# Shaping a nanobody against RADIALIS-like 4

The surface this nanobody covers on RADIALIS-like 4, a protein from flowering plants (Mesangiospermae), consists mainly of two helical stretches and the loops beside them. It mixes acidic and basic side chains with hydrophobic ones.

Target sequence: MASSSMSTSSWTAREDKQFEMALAKFDKDTPDRWQKIARAVGGKSTEEVKRHYELLLRDVNDIESGRYPQPRYRNTN

Starting nanobody: QVQLVESGGGLVQAGGSLRLSCAASGFTSSNYYAHWYRQAPGKEREWVAAISPAGYYIHYADSVKGRFTISRDNAKNTVYLQMNSLKPEDTAVYYCNVRAILGDGSLEPYWGQGTQVTVSS

In silico complex, binder last:
Amino acid sequence: MASSSMSTSSWTAREDKQFEMALAKFDKDTPDRWQKIARAVGGKSTEEVKRHYELLLRDVNDIESGRYPQPRYRNTN
Amino acid sequence: QVQLVESGGGLVQAGGSLRLSCAASGFTSSNYYAHWYRQAPGKEREWVAAISPAGYYIHYADSVKGRFTISRDNAKNTVYLQMNSLKPEDTAVYYCNVRAILGDGSLEPYWGQGTQVTVSS
């Protein structure tokens, strides 16, 4: 069983790559969006994928709370 | 023990280029958001650029867009900032910030000590 001690995550570098690619590909807010992304990642549930996305949004929000302009990148909301 | 070490700062003439590095040691993975911030004398620290764990989501402050490029090499746990067309206004201490994704779903921030960039006219 993997132990979480300091900065570990259950997401591997490969899974993060598949997640970010899939997030850009499936960029419409359809009911099956998260299922498609989870399928592309493999080994993660739709709930885990959605939670991972919320971290990306929180990182962007932390930039905004620091009074910096939020650049619009293609396929991000 | 987690440590961030910036390097690559220095003195450069306006119009010149510098490449900053941030070596992230003590991490067991590359699963972290990385940022560059800067602080000029007498000013508040300001955000410069951000890159996602896999590198597909990249953002820049308007003041540096088109001139600066953030990148990362996850095999080396190193984050870079390529600074081109430097202006005296870019003079600042540049800080690396890493937001590690913890197992409980939180983001834990780590900061480097900074590297000085001075752009002369």
């Amino acid at each position: 069983m993997a132990s979480s001690s300091m900065s570990t995550s259950s997401w591997t570098a490969r899974e993060d790559k598949q997640f970010e690619m899939a997030l850009a590909k499936f960029d419409k807010d359809t009911p099956d969006r998260w299922q498609k992304i989870a399928r592309a990642v493999g080994g993660k549930s739709t709930e885990e994928v959605k939670r991972h996305y919320e971290l990306l949004l929180r990182d962007v929000n932390d930039i905004e709370s620091g009074r910096y302009p939020q650049p619009r990148y293609r396929n991000t909301n | 023990q987690v440590q961030l070490v910036e390097s690559g700062g220095g003195l450069v003439q306006a119009g010149g280029s510098l490449r900053l590095s941030c070596a992230a040691s003590g991490f067991t993975s590359s699963n972290y958001y990385a940022h560059w911030y800067r602080q000029a004398p007498g000013k508040e620290r300001e955000w410069v650029a951000a890159i996602s764990p896999a590198g597909y989501y990249i953002h820049y402050a308007d003041s540096v867009k088109g001139r600066f490029t953030i990148s990362r090499d996850n095999a080396k746990n190193t984050v870079y900032l390529q600074m081109n067309s430097l202006k005296p206004e870019d003079t600042a201490v540049y800080y690396c910030n890493v937001r590690a994704i913890l197992g409980d779903g939180s983001l834990e921030p780590y900061w480097g000590q900074g590297t000085q960039v001075t752009v002369s006219s």

Residues are numbered sequentially along each chain, not by an antibody scheme. All structures and outcomes here come from computation, and none from experiment. Each candidate is built from and compared with the best design so far, called the parent sequence. Swaps are always in the binder, whose three variable loops are CDR1, CDR2 and CDR3.

## Serine 52 to aspartate, alanine 54 to serine, isoleucine 58 to leucine, leucine 102 to arginine

Would ordering this candidate give me a better binder? No, it is predicted to be worse.

In CDR2, Ser52 hydrogen-bonds to target Glu20. Asp52 loses that bond and sits near target Asp16, where like charges probably repel. Ser54 bonds to Asp16 but gives up alanine's backbone bond to Glu20, and the binder shifts. Neither Leu58 nor Arg102 makes steady contact. The parent sequence stays.

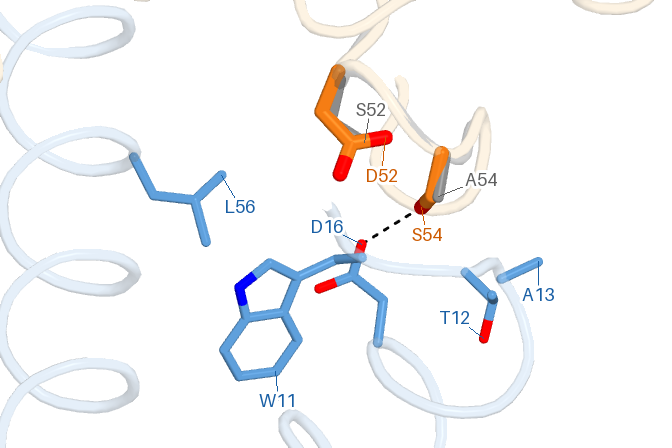
Alanine 54 to serine and serine 52 to aspartate near target Thr12 and Asp16, with the old binder laid onto the new pose (old side chains gray, new orange, target blue). Throughout, dashed lines are the polar contacts of just the one model drawn; some don't hold up in repeat predictions, and the text doesn't count them.

## Tyrosine 33 to phenylalanine, alanine 54 to glycine, glycine 103 to proline, proline 109 to aspartate

Should this candidate bind worse than the parent sequence? No, it is expected to bind better.

Phe33 in CDR1 loses tyrosine's hydrogen bond but still lies against target Leu55, Leu56 and Asp59. Gly54 keeps the backbone bond to target Glu20, while Pro103 loses one to target Thr8. The binder shifts, bringing its Pro53 against target Asp16, and its Asp109 and Trp111 against target Pro69. This new packing may outweigh the lost bonds, though no single swap can be credited. All four carry forward.

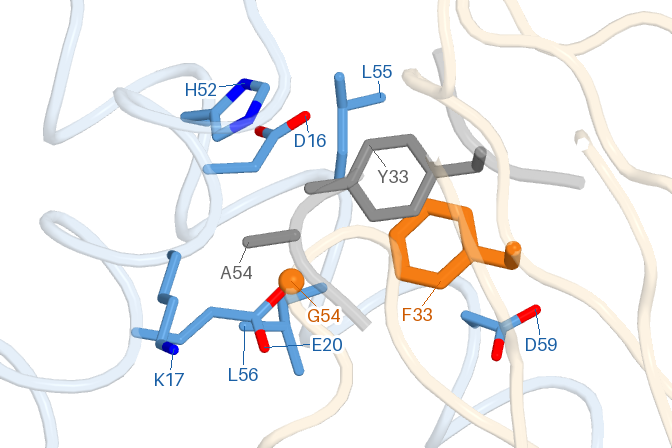
Tyrosine 33 to phenylalanine and alanine 54 to glycine, with target Glu20, Leu55, Leu56 and Asp59.

## Serine 30 to proline, glycine 55 to lysine, leucine 102 to phenylalanine

What would you expect from these swaps? Weaker binding is predicted.

Pro30 settles against target Ala13, Lys55 preserves glycine's backbone bond to target Glu20, and Phe102 finds no steady partner. These contacts do not explain the decline, and the swaps are dropped.

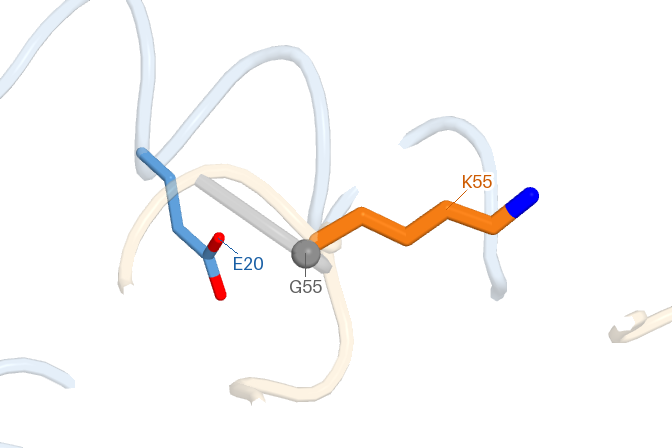
Glycine 55 to lysine beside target Glu20.

## Tyrosine 57 to isoleucine, aspartate 109 to serine

Do these swaps improve complementarity? No, modelled binding worsens.

Tyr57 in CDR2 spans target Glu20, Leu23 and Leu56 and hydrogen-bonds to the backbone of target Ala24. Isoleucine, shorter and without a hydroxyl, loses both Leu23 and that bond. Ser109 still meets target Pro69, so position 57 is the likelier cause. Neither swap is kept.

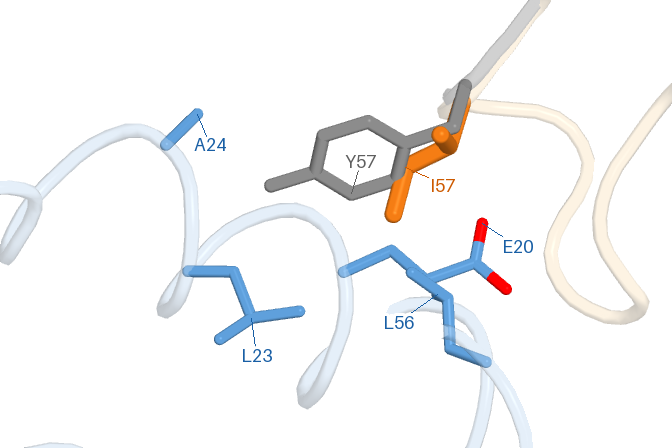
Tyrosine 57 to isoleucine among target Glu20, Leu23, Ala24 and Leu56.

## Serine 30 to glycine, glycine 54 to asparagine

Is this candidate worth synthesizing for tighter binding? No, it is predicted to bind far worse.

No reliable binding position emerges, so there are no new contacts to read. Ser30 only brushes the target, whereas Gly54 lies close enough to bond to target Glu20 through its backbone. Asparagine may crowd that spot. The parent sequence stands.

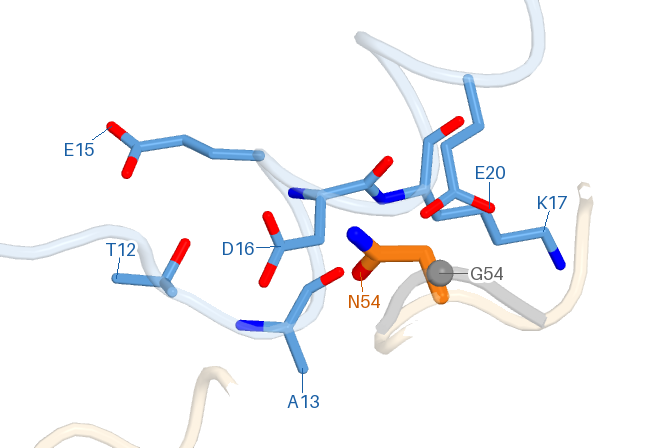
Glycine 54 to asparagine, laid onto the earlier pose near target Asp16, Lys17 and Glu20.

## Asparagine 31 to arginine, histidine 35 to glutamate, alanine 50 to arginine, glycine-derived proline 103 to tyrosine

Would ordering these swaps get me a better binder? No, the prediction is a much worse one.

The candidate cannot be placed with confidence. Binder His35 hydrogen-bonds to target Asp59 and rests on target Ile63, so glutamate there could set acid against acid. The other swaps add bulk where contact was light, which may also hurt. All are discarded.

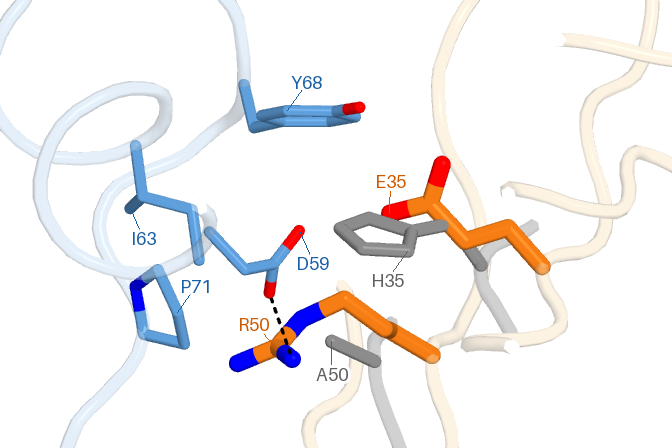
Alanine 50 to arginine and histidine 35 to glutamate near target Asp59 and Ile63.

## Asparagine 97 to glutamine, isoleucine 101 to leucine

In deciding what to keep, should we expect this pair to bind worse? Yes, far worse by the computation.

Both CDR3 swaps are conservative. Gln97 grazes target Pro69 as asparagine does, while Leu101 keeps target Leu55 and adds a backbone bond to target Ser9. Other binder residues pick up target Met6. The contacts leave the large drop unexplained, and the pair is set aside.

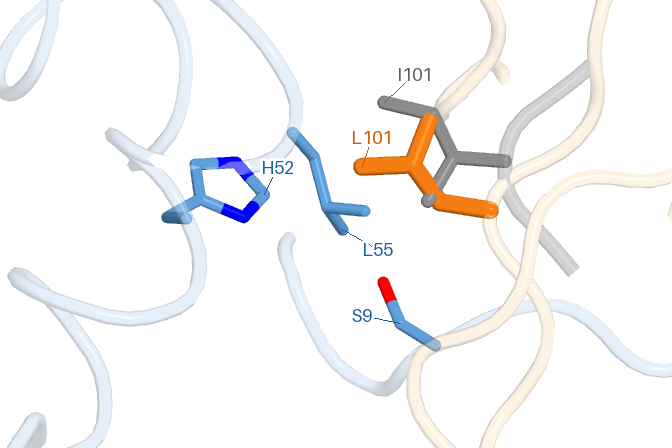
Isoleucine 101 to leucine with target Ser9, His52 and Leu55.

## Serine 29 to aspartate, tyrosine 57 to serine

What should happen with these two swaps? Expect weaker binding.

Asp29 only skims target Ser10 and Trp11. Ser57 scarcely reaches target Glu20 and loses tyrosine's contacts with target Leu23, Ala24 and Leu56. As with isoleucine, removing the ring probably leaves this patch poorly covered. The parent sequence is unchanged.

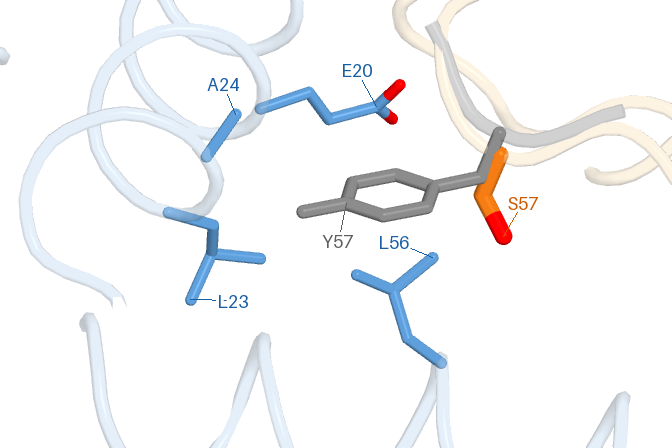
Tyrosine 57 to serine, with target Glu20, Leu23, Ala24 and Leu56.

## Serine 30 to tyrosine, serine 52 to leucine, tyrosine 56 to histidine, aspartate 109 to asparagine

Does this set improve the fit? No, predicted binding falls sharply.

No dependable arrangement is found. Leucine cannot supply Ser52's hydrogen bond to target Glu20, and histidine may cover target Met21 and Ala24 less well than Tyr56 does. The four effects cannot be separated, and none of the swaps is retained.

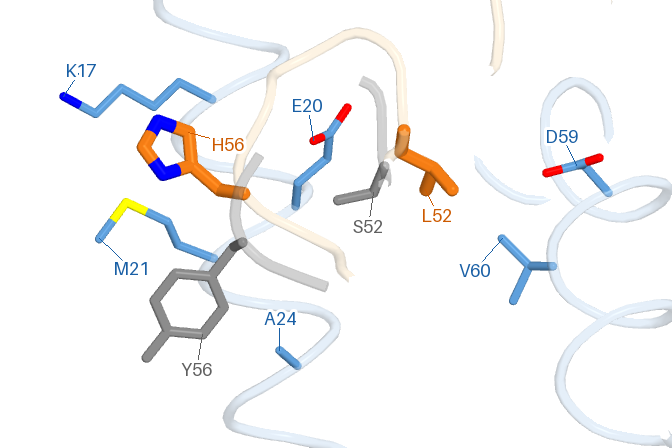
Tyrosine 56 to histidine and serine 52 to leucine near target Glu20, Met21, Ala24 and Asp59.

## Phenylalanine 33 to methionine, serine 52 to lysine

Is this pair worth making? No, its computed binding is far worse.

Lys52 forms a salt bridge with target Asp59 and touches target Leu56, but abandons target Glu20. Met33 loses both target leucines that phenylalanine covers, and binder Tyr57 loses its bond to target Ala24. One new charge pair apparently cannot repay these losses. The parent sequence remains.

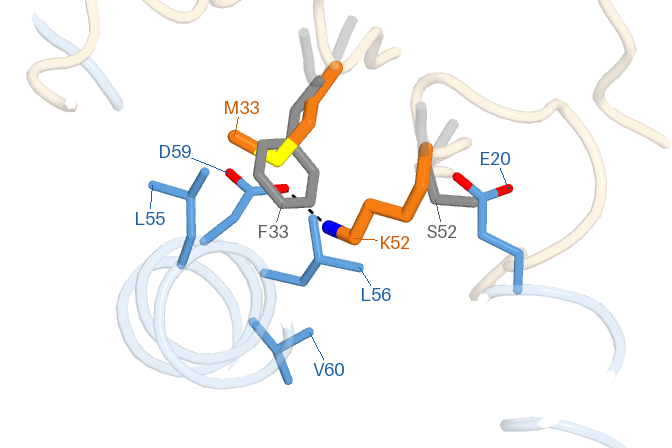
Serine 52 to lysine and phenylalanine 33 to methionine, with target Glu20, Leu55, Leu56 and Asp59.

## Glycine 54 to proline, tyrosine 57 to arginine

Would ordering this pair give me a better binder? No, it is modelled as much worse.

The binding position becomes uncertain. Proline has no backbone NH to offer target Glu20, and arginine puts a charge where tyrosine covers target Leu23 and Leu56. Either could be responsible, and both are dropped.

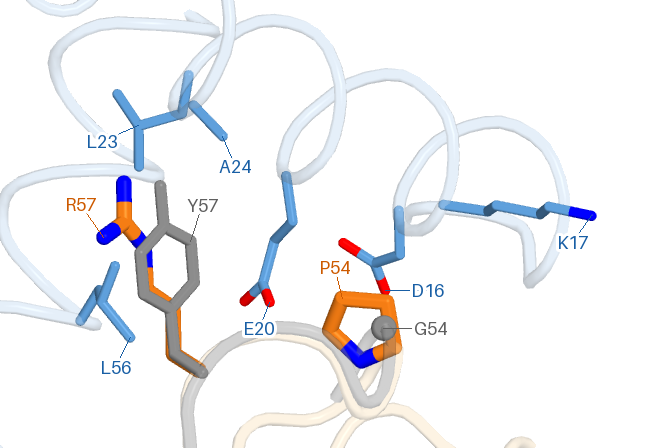
Tyrosine 57 to arginine and glycine 54 to proline near target Glu20, Leu23 and Leu56.

## Arginine 99 to lysine, leucine 107 to methionine

Should this candidate bind worse than the parent sequence? Yes, that is the prediction.

In CDR3, Lys99 keeps arginine's salt bridges to target Asp59 and Asp62. Met107 keeps target Arg58 but loses target Leu55. That lost packing may be the cost, or lysine may hold the two acids less well than arginine's broad tip. Neither swap advances.

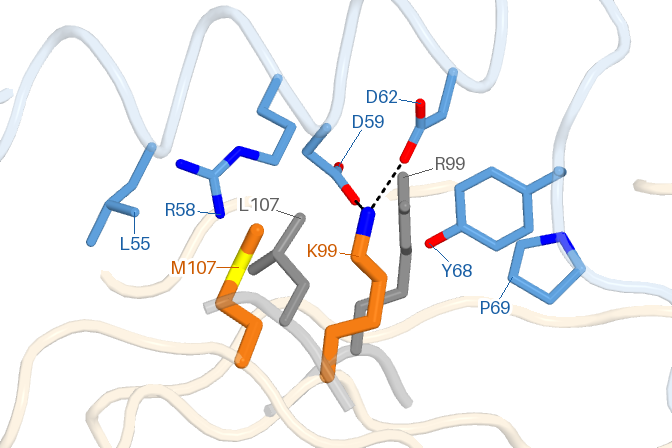
Arginine 99 to lysine and leucine 107 to methionine, with target Leu55, Arg58, Asp59 and Asp62.

## Asparagine 31 to isoleucine, glycine 54 to serine, asparagine 97 to phenylalanine

What would you expect from this trio? Much weaker binding is predicted.

No convincing complex forms in the model. Two lightly touching polar residues become hydrophobic, one of them beside target Asp16, and position 54 again gains a side chain near target Glu20. The cause cannot be isolated, and the parent sequence holds.

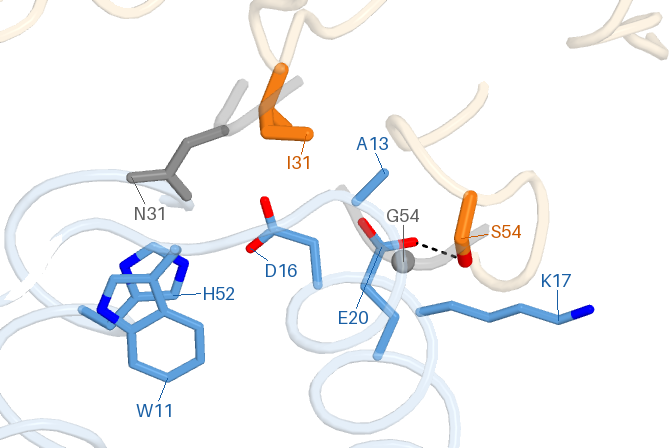
Glycine 54 to serine and asparagine 31 to isoleucine near target Trp11, Asp16 and Glu20.

## Tyrosine 56 to leucine, arginine 99 to serine

Do these swaps improve complementarity? No, computed binding worsens greatly.

Leu56 keeps the backbone bond to target Glu20 and contact with target Met21, trading target Ala24 for Lys17. Ser99 loses the salt bridges to target Asp59 and Asp62, and binder His35 slips off target Ile63. The missing positive charge is the likeliest cause. Both swaps are rejected.

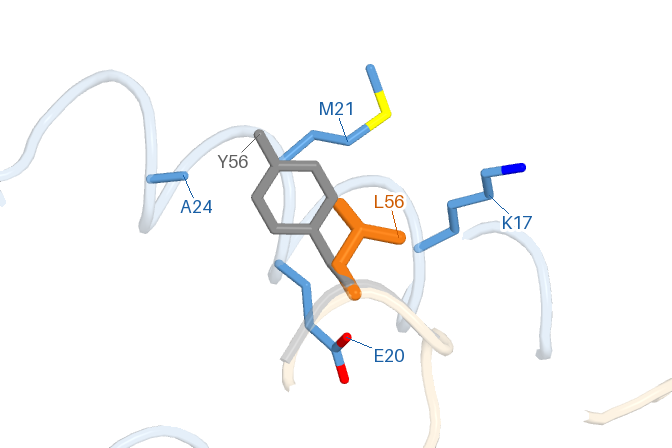
Tyrosine 56 to leucine among target Lys17, Glu20, Met21 and Ala24.

## Isoleucine 58 to threonine, alanine 100 to glutamate

Is this candidate worth synthesizing? Yes, it is predicted to bind better.

Neither position touches the target steadily before or after, so contacts do not account for the gain. An indirect effect on the shape of CDR2 or CDR3 is possible. This candidate becomes the parent sequence.

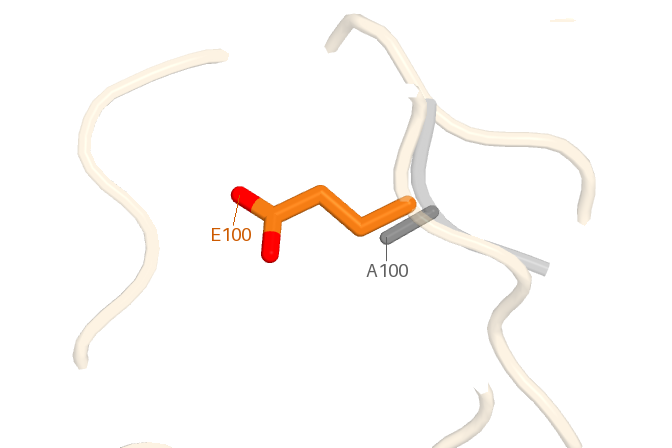
Alanine 100 to glutamate, with no target residue close enough to be drawn.

## Serine 30 to proline, asparagine 31 to serine, glycine 105 to aspartate

Would ordering this trio give me a better binder? Yes, the prediction favors it.

Where Asn31 only grazes the surface, the smaller Ser31 nestles against target Trp11 and hydrogen-bonds to target Asp16. Asp105 turns glycine's faint contact with target Leu55 into packing and adds a salt bridge to target Arg51. Pro30 touches little, while framework Asn74 gains target Ala13. The new polar pairings plausibly help, though neither is tested alone. All three swaps carry forward.

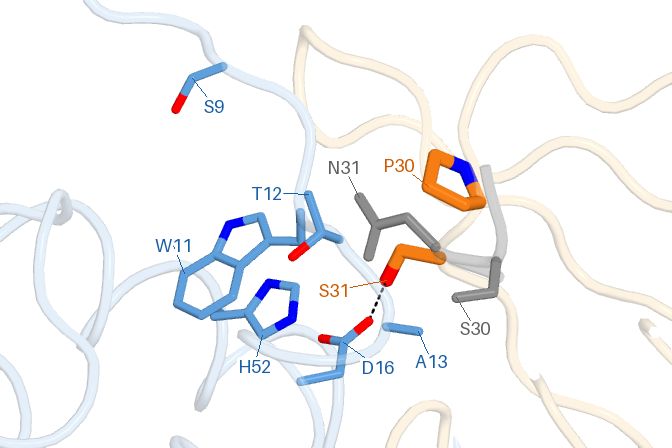
Asparagine 31 to serine and serine 30 to proline near target Trp11, Thr12 and Asp16.

## Serine 29 to glutamate, isoleucine 101 to glutamine

Should this pair bind worse than the parent sequence? Yes, it is expected to.

Glu29 gains target Thr12 and a bond to the backbone of target Ala13. Gln101 still meets target Leu55, but a polar amide probably suits that leucine less well than isoleucine does. Binder Asp105 also loses Leu55, and binder Tyr56 loses target Ala24. The swaps are not kept.

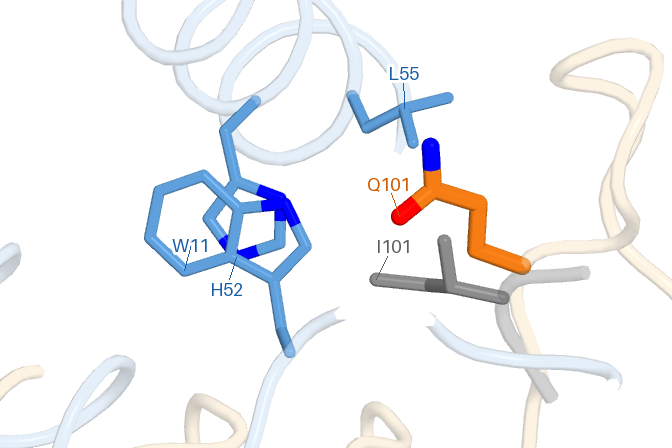
Isoleucine 101 to glutamine with target Trp11, His52 and Leu55.

## Glycine 54 to arginine, tyrosine 56 to arginine

What would you expect from two arginines here? Far weaker binding is predicted.

The model finds no trustworthy placement. Despite the acids nearby, these long side chains may crowd the CDR2 backbone away from target Glu20, and Tyr56's ring no longer covers target Met21 and Ala24. The parent sequence stays.

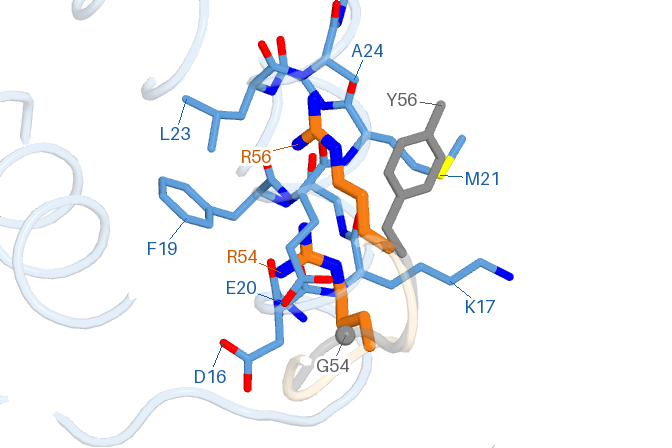
Tyrosine 56 to arginine and glycine 54 to arginine, laid onto the earlier pose near target Asp16, Lys17, Glu20 and Met21.

## What this target wants from a binder

The best design is the candidate that introduces Pro30, Ser31 and Asp105, inheriting Phe33, Gly54, Thr58, Glu100, Pro103 and Asp109. It is predicted to bind far better than the starting nanobody, with a confidently modelled interface.

Final nanobody: QVQLVESGGGLVQAGGSLRLSCAASGFTSPSYFAHWYRQAPGKEREWVAAISPGGYYTHYADSVKGRFTISRDNAKNTVYLQMNSLKPEDTAVYYCNVREILPDDSLEDYWGQGTQVTVSS

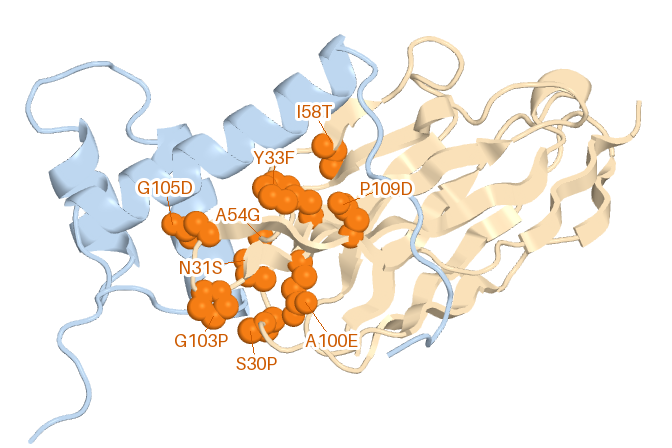
The whole final complex, with the target pale blue, the binder pale orange and side chains that differ from the start as orange spheres.

Every candidate combines swaps, so preferences at single positions are inferences. Around target Glu20, the predictions favor a close-fitting CDR2, with a small hydrogen-bonding serine at 52, glycines at 54 and 55, and tyrosines at 56 and 57 to cover target Met21, Leu23 and Ala24. Nearby, a small polar Ser31 suits target Trp11 and Asp16.

On the other helical stretch, they favor hydrophobic cover for target Leu55 and Leu56, supplied by binder Phe33 and Ile101, and for target Ile63, supplied by His35 and Trp47. They also favor matched polar partners: binder Arg99 for target Asp59 and Asp62, His35 for Asp59, and Asp105 for target Arg51. Binder Asp109 and Trp111 extend the interface onto target Pro69.

The predictions discourage bulk at binder positions 52 and 54, acids facing target acids, loss of the ring at 33 or 57, and removal of the charge at 99. Even conservative swaps in CDR3 can lower predicted binding, and an added hydrogen bond or salt bridge is no guarantee of a gain.